User: The target is a BON domain-containing protein from Paracoccaceae.

Target sequence: MKKPIETPRNPMAAAPVNPPLVQPTDSALTGRVRQAIDGDGRLAGQNVTVAVRQGCVMLTGAVSKEFLRLLADARAGGVPGVLVVMNQLGVLQEGPMRQGPV

Starting nanobody, numbered sequentially along the chain: QVQLVESGGGLVQPGGSLRLSCAASGFAFSTYDFNWYRQVPGQGLEWVTSILPDGLAFYADSVKGRFTVSRDNPKSTVSLQMNSLKPEDTGVYYCMADNDSGDPSDHWGQGTQVTVSS

Structure prediction before any mutation:
């Protein structure tokens, strides 16, 4: 089995046989994404789980409002090195739909 | 003493435009998120849009591409430009200020009526 070295491109085909060790990059990116999410006080109390592989961020868990689901996506996607965000967050209910100004 | 006052509502034909304003006083405007909600009589509040202190905005799918929220921190105002209005957009629109989604510190305006009707 041969390891491709910077082939000009298109193939992702050949050989994912050995995903290169990107653990330091995935670990570092996981930390940065987690910091971006935790650094936003709106998200700190929400159940957001982050997993990263090769620049793809998976968000799972649940938040209390749709806007928070969108915010978590935006915070993760803004981290340098993130290629795509797969947003699998649920929304438990439309938040505390307090009866507005009642 | 915190106060939010909405204005700019009215009657408009389908396809028309309105611009709502929310004037805020009594708090440090520039640190708050601002939100627009709307309510049809007999139904719950529906989230419409949010704008963060830095201007990042989020929209419900039902209004995306038609509505634009903006804020002017020096003037302590938030605006909602509503284009291509539909009858389904009819309702009372409320401005709400919040600085932490985990703690209830919500400040609500009195609402302004928007009616989209032929």
């Amino acid at each position: 089995m041969k390891k491709p070295i910077e082939t000009p491109r298109n193939p992702m085909a050949a050989a994912p046989v050995n995903p290169p060790l990107v653990q330091p990059t995935d670990s570092a990116l996981t930390g940065r994404v987690r910091q971006a999410i935790d650094g936003d006080g709106r998200l700190a109390g929400q159940n957001v789980t982050v997993a990263v592989r090769q620049g793809c961020v998976m968000l799972t868990g649940a938040v209390s409002k749709e806007f928070l689901r969108l915010l978590a996506d935006a915070r993760a996607g803004g981290v340098p090195g993130v290629l795509v965000v797969m947003n699998q967050l649920g929304v438990l209910q439309e938040g505390p739909m307090r009866q507005g100004p009642v | 003493q915190v106060q939010l006052v909405e204005s700019g509502g009215g009657l408009v034909q389908p396809g028309g435009s309105l611009r709502l304003s929310c004037a805020a006083s009594g708090f440090a405007f520039s640190t708050y998120d601002f939100n627009w909600y709307r309510q049809v009589p007999g139904q719950g509040l529906e989230w419409v849009t949010s704008i963060l202190p830095d201007g990042l905005a989020f929209y419900a799918d039902s209004v995306k591409g038609r509505f634009t929220v903006s804020r002017d921190n020096p003037k302590s105002t938030v605006s909602l430009q509503m284009n291509s209005l539909k009858p389904e957009d009819t309702g009372v629109y409320y401005c709400m200020a919040d600085n932490d989604s985990g703690d209830p510190s919500d400040h609500w305006g009195q609402g302004t009526q928007v009616t989209v009707s032929s």

All structures and outcomes here come from computation, with no affinities measured.

What does D103L do in the nanobody's CDR3?

Reply: Predicted binding is essentially unchanged. Neither aspartate nor leucine makes steady contact with the target here. The binder's D106 loses its salt bridge to target R98, at no evident cost. The starting sequence remains the working design.

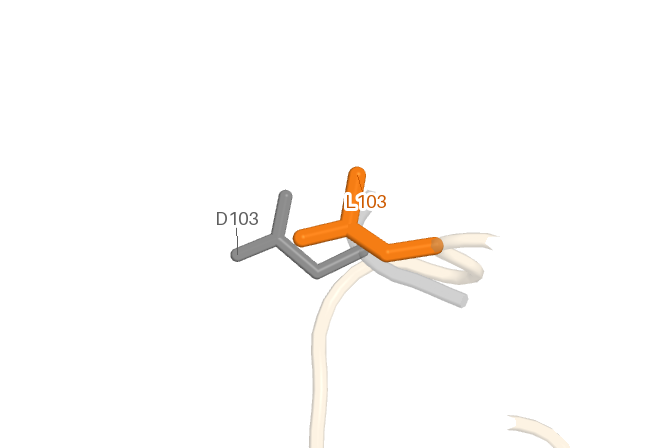
D103L has no target residue close enough to draw; close-ups show old side chains in gray, new ones in orange and target residues in blue. Only one of the repeated predictions is pictured each time, with dashes for its possible hydrogen bonds; the text follows the consensus of the predictions, so the two can differ.

User: What about D106E, also in CDR3?

Reply: It is predicted to strengthen binding. Aspartate pairs only with target R98, whereas glutamate forms salt bridges with both K65 and R98, probably thanks to its extra reach. The mutant becomes the working design, even though binder F58 loses contact with target F67.

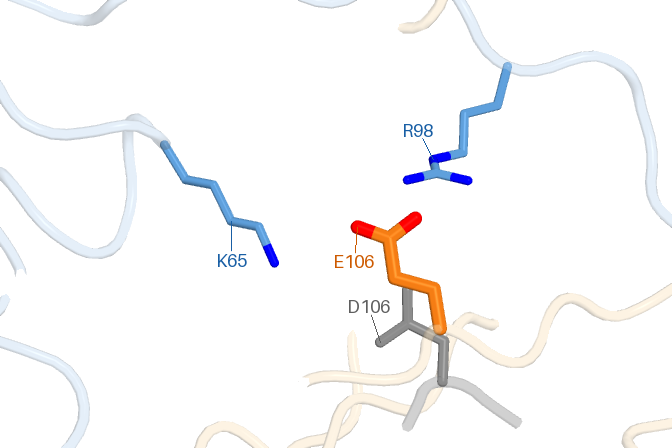
D106E with target K65 and R98.

User: And E106S at that position?

Reply: That is a predicted loss. Short, neutral serine gives up both salt bridges and finds no lasting partner. Binder L52 gains contact with target F67, apparently too little to compensate. E106 stays.

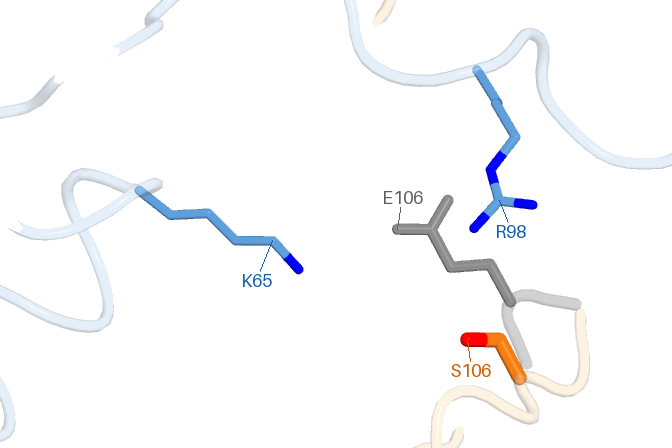
E106S with target K65 and R98.

User: How does D33W in CDR1 fare?

Reply: It ranks far lower. D33 lies against target R42 and forms a salt bridge with it, while the tryptophan mutant cannot be placed reliably on the target. Losing the charge and adding bulk could both contribute.

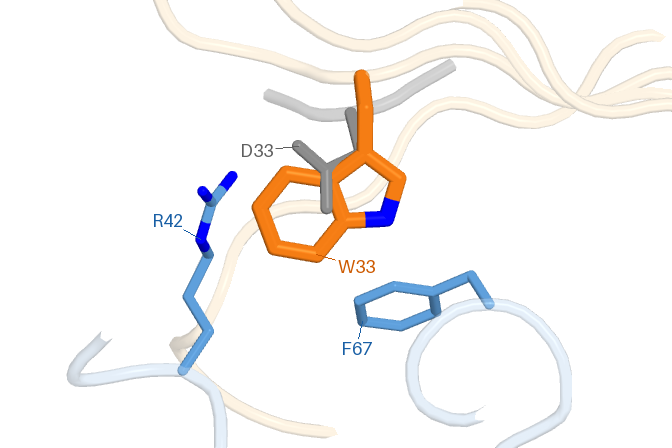
D33W with target R42 and F67.

User: What happens with L52W in CDR2?

Reply: Binding is predicted to weaken sharply. Leucine rests against target R42, and with tryptophan the binding geometry becomes uncertain. The large ring system may not fit beside the arginine.

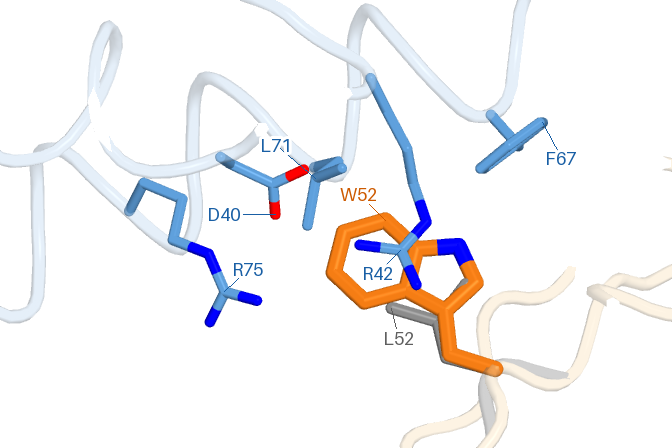
L52W laid onto the earlier design's pose, with target D40, R42, F67, L71 and R75.

User: What does E106F do?

Reply: It brings a large predicted loss. Phenylalanine cannot replace the salt bridges to target K65 and R98, and no dependable complex emerges. Serine also removes the charge but costs less, so the ring may be an added burden.

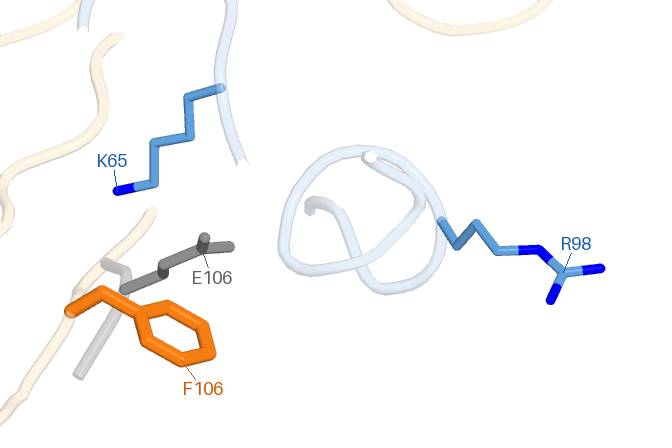
E106F with target K65 and R98.

User: How about L52E?

Reply: This mutant ranks far below the working design. Glutamate could in principle pair with target R42, which leucine touches, but no convincing arrangement is found. Together with L52W, this suggests a preference for a moderately sized nonpolar side chain.

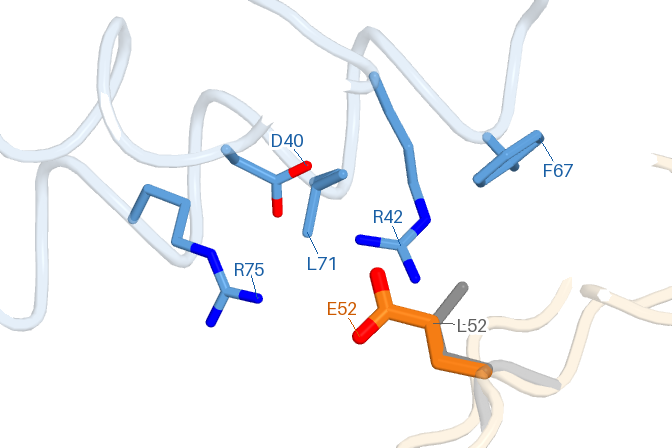
L52E laid onto the earlier design's pose, with target D40, R42, F67, L71 and R75.

User: And S50V, nearby in CDR2?

Reply: It is predicted to weaken binding. Serine and valine both sit against target F67, so the contacts do not explain the difference. Valine's branching may be awkward here. S50 stays.

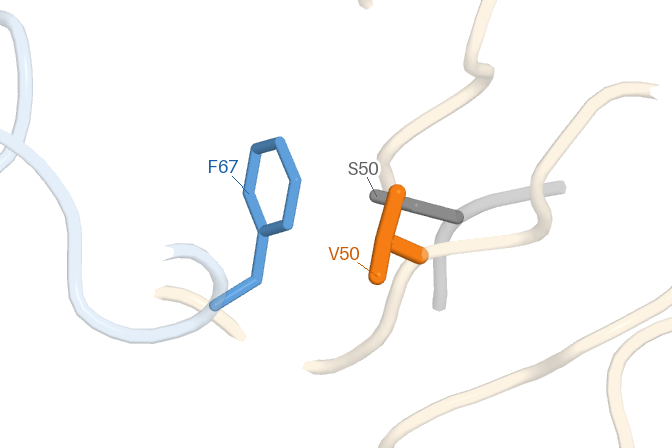
S50V with target F67.

User: What comes of F58D, also in CDR2?

Reply: A large predicted loss. F58 covers L70, L71 and A74 on a target helix, and the aspartate mutant has no well-defined position on the target. A small, charged group is probably a poor substitute for a ring on this hydrophobic patch.

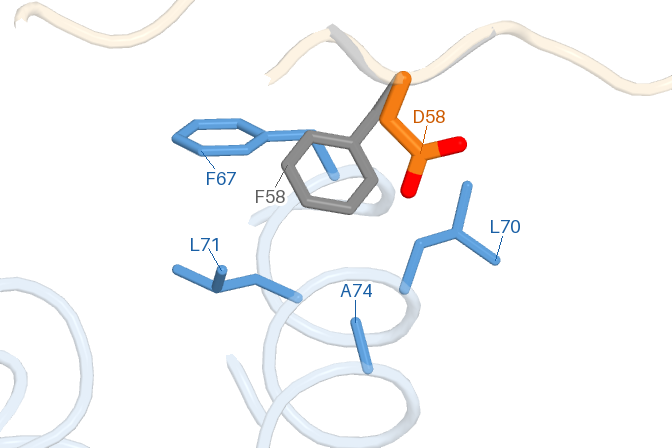
F58D laid onto the earlier design's pose, with target F67, L70, L71 and A74.

User: What about the nanobody's D98L, in CDR3?

Reply: It ranks higher. Aspartate forms a salt bridge with target K65, while leucine nestles against both K65 and F67. Binder E106 keeps its bridge to K65 but loses the one to target R98. The added nonpolar contact seems to outweigh both lost charge pairs, and D98L joins D106E in the working design.

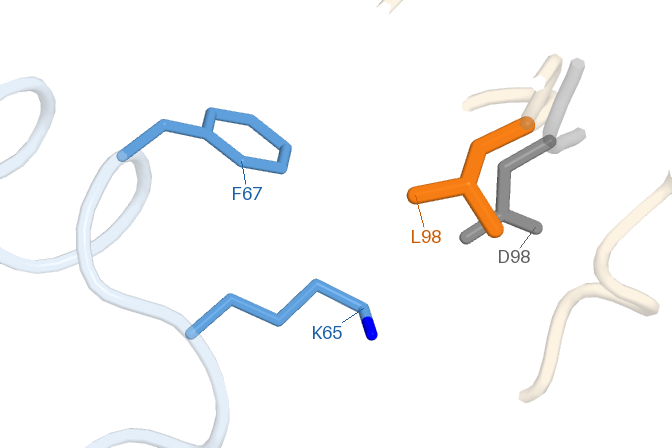
D98L with target K65 and F67.

User: How does S50I+E106Y compare?

Reply: The pair is predicted to weaken binding greatly. S50 touches target F67 and E106 pairs with K65, but the mutant yields no trustworthy complex. Each substitution resembles an earlier loss, S50V or E106F, and their shares cannot be separated.

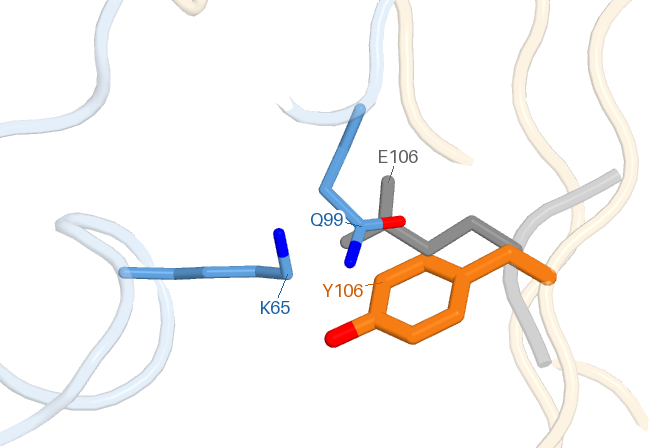
The E106Y substitution laid onto the earlier design's pose, with target K65 and Q99.

User: And L52V+L56N, both in CDR2?

Reply: That mutant ranks far lower. In the working design, L52 contacts target R42 and F67, while L56 only grazes L71 and R75. After the change, the nanobody's placement is uncertain. Both substitutions remove nonpolar surface, and this pair alone cannot show which matters more.

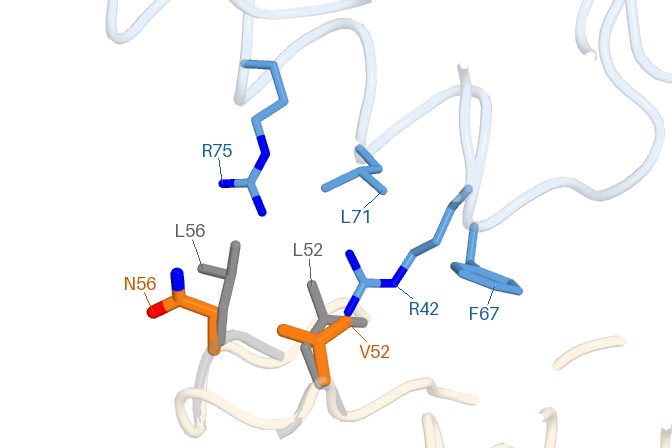
L52V+L56N laid onto the earlier design's pose, with target R42, F67, L71 and R75.

User: What does E106H do?

Reply: Predicted binding falls steeply. Histidine lacks the negative charge that pairs glutamate with target K65, and no reliable binding mode appears. Like E106F, it suggests that a ring is a poor replacement for this acid.

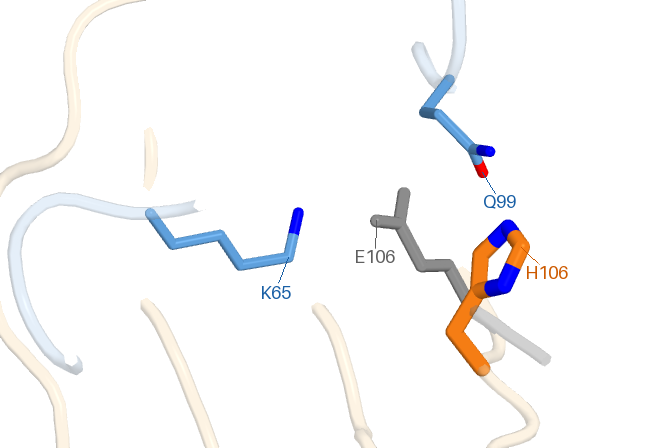
E106H laid onto the earlier design's pose, with target K65 and Q99.

User: How about D33W+E106N?

Reply: It gives a large predicted loss. The substitutions remove the acids that pair with target R42 and K65, and the complex is left poorly defined. D33W alone was already a large loss on an earlier working design, so this says little about asparagine.

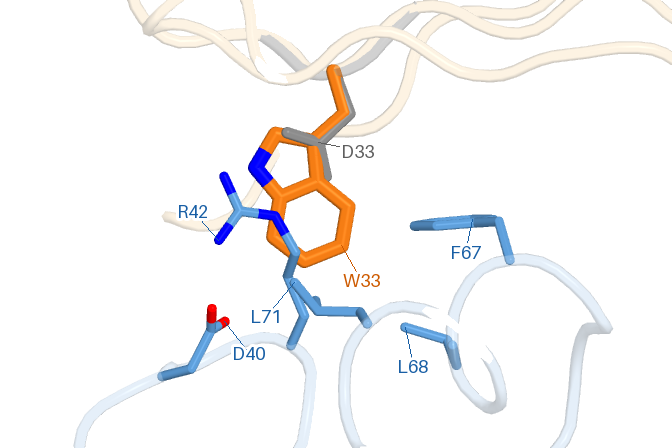
The D33W substitution laid onto the earlier design's pose, with target D40, R42, F67, L68 and L71.

User: What happens with L52I+P53D in CDR2?

Reply: The result is a large predicted gain. Isoleucine keeps leucine's contacts with target R42 and F67. Proline only brushes R42, whereas aspartate forms a salt bridge with it, and binder E106 now also leans against target K65. Isoleucine's shape, the new charge or a backbone freed of proline could each help. Both substitutions enter the working design.

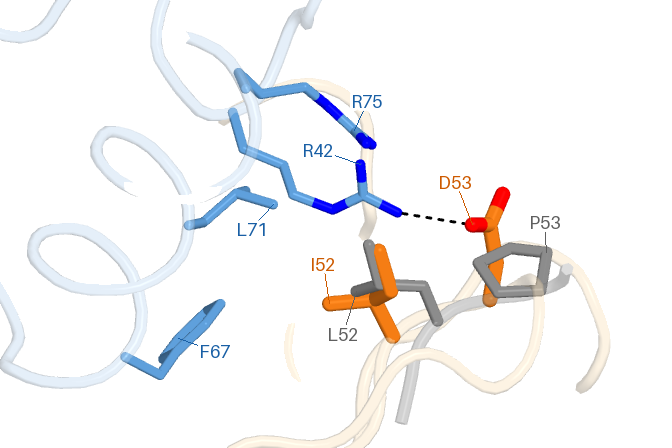
L52I+P53D with target R42, F67, L71 and R75.

User: And L56N by itself?

Reply: It ranks lower. Leucine's light touch on target L71 and R75 disappears, and asparagine makes no steady contact in its place. Even this marginal contact seems useful, so L56 stays. L56N may therefore account for some of the loss with L52V+L56N.

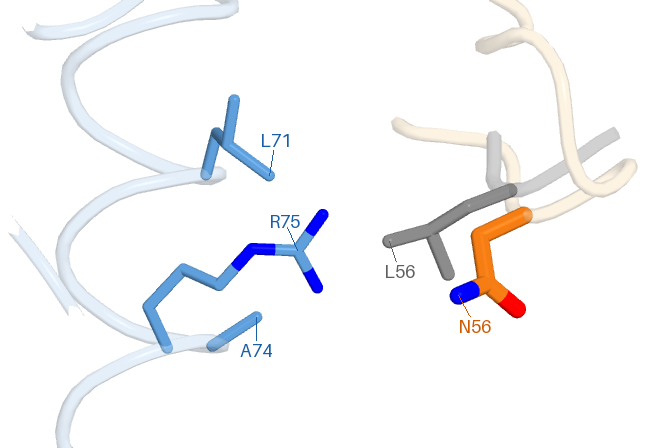
L56N with target L71, A74 and R75.

User: What does D33E do?

Reply: It is predicted to weaken binding severely. Aspartate packs and pairs with target R42, yet glutamate, with the same charge, gives no dependable placement. Length appears to matter here: the extra methylene that helps at 106 may overshoot at 33.

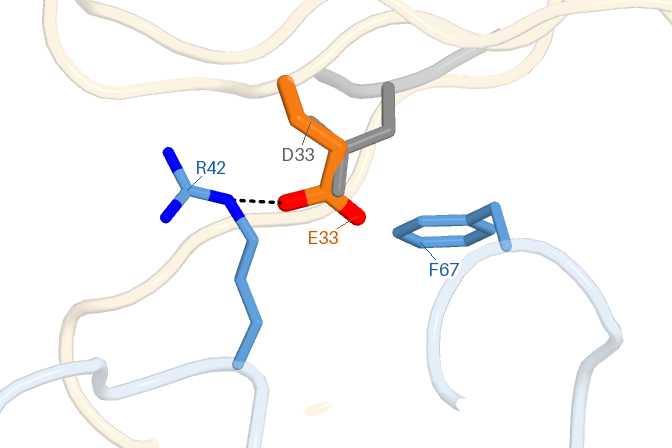
D33E with target R42 and F67.

User: How does D53Y fare?

Reply: It ranks far lower. Tyrosine lies against target R42 but cannot form aspartate's salt bridge. Binder D54 gains a bridge to target R75, while E106 loses its packing against K65. The missing charge or the added bulk could be responsible.

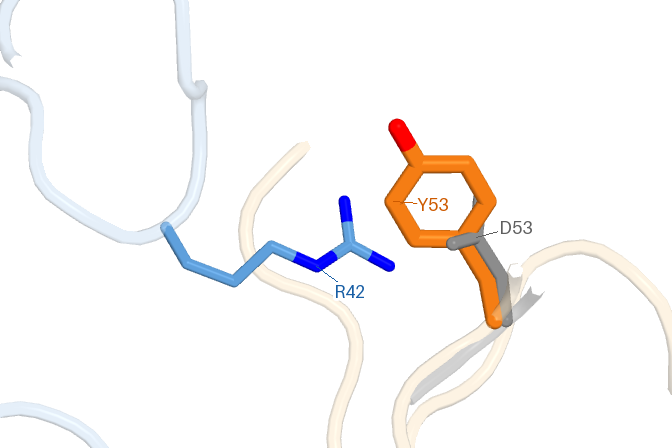
D53Y with target R42.

User: And D53A?

Reply: It ranks about level with the working design, which keeps D53. Alanine only skims target R42, and binder E106 again loses its packing against K65. Neither that packing nor the salt bridge at 53 seems essential, which points to bulk as tyrosine's problem. The gain from L52I+P53D may thus owe more to isoleucine or to removing proline, though these remain unseparated.

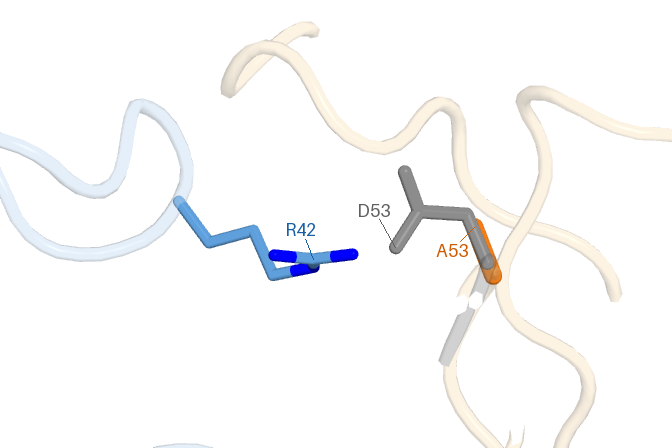
D53A with target R42.

User: Which design is best overall?

Reply: The one carrying L52I+P53D+D98L+D106E. It ranks far above the start, and its interface is predicted with confidence.

Final sequence: QVQLVESGGGLVQPGGSLRLSCAASGFAFSTYDFNWYRQVPGQGLEWVTSIIDDGLAFYADSVKGRFTVSRDNPKSTVSLQMNSLKPEDTGVYYCMALNDSGDPSEHWGQGTQVTVSS

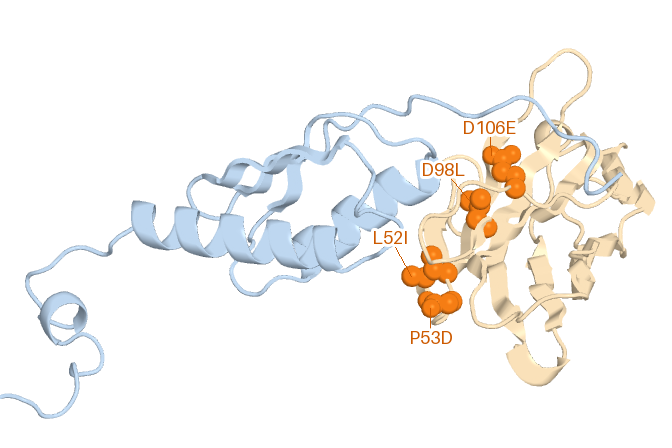
The whole final complex, with the target in pale blue, the binder in pale orange and side chains that differ from the start as orange spheres.

User: What does this target want from a binder?

Reply: The predictions favor nonpolar cover for the target's helix, flanked by acids for its basic loop residues. Target F67 is central, contacted by binder N35, W47, S50, I52 and L98, while binder F58 covers target L70, L71 and A74. Framework residues also reach a target loop, with Y37 hydrogen bonding to E94, and L45 and Y94 touching M97, though none of these is varied.

On the binder, the favored choices are a short aspartate at 33 for target R42 and a longer glutamate at 106, which pairs with target K65 and R98 in the final complex. Position 52 suits isoleucine or leucine, 58 its phenylalanine, 56 and 98 leucine, and 50 a small serine. Position 53 accepts aspartate or alanine.

The predictions argue against bulky rings at 33, 52, 53 and 106, a longer acid at 33, branching at 50, asparagine at 56, an acid at 52 or 58, and removing the charge at 106.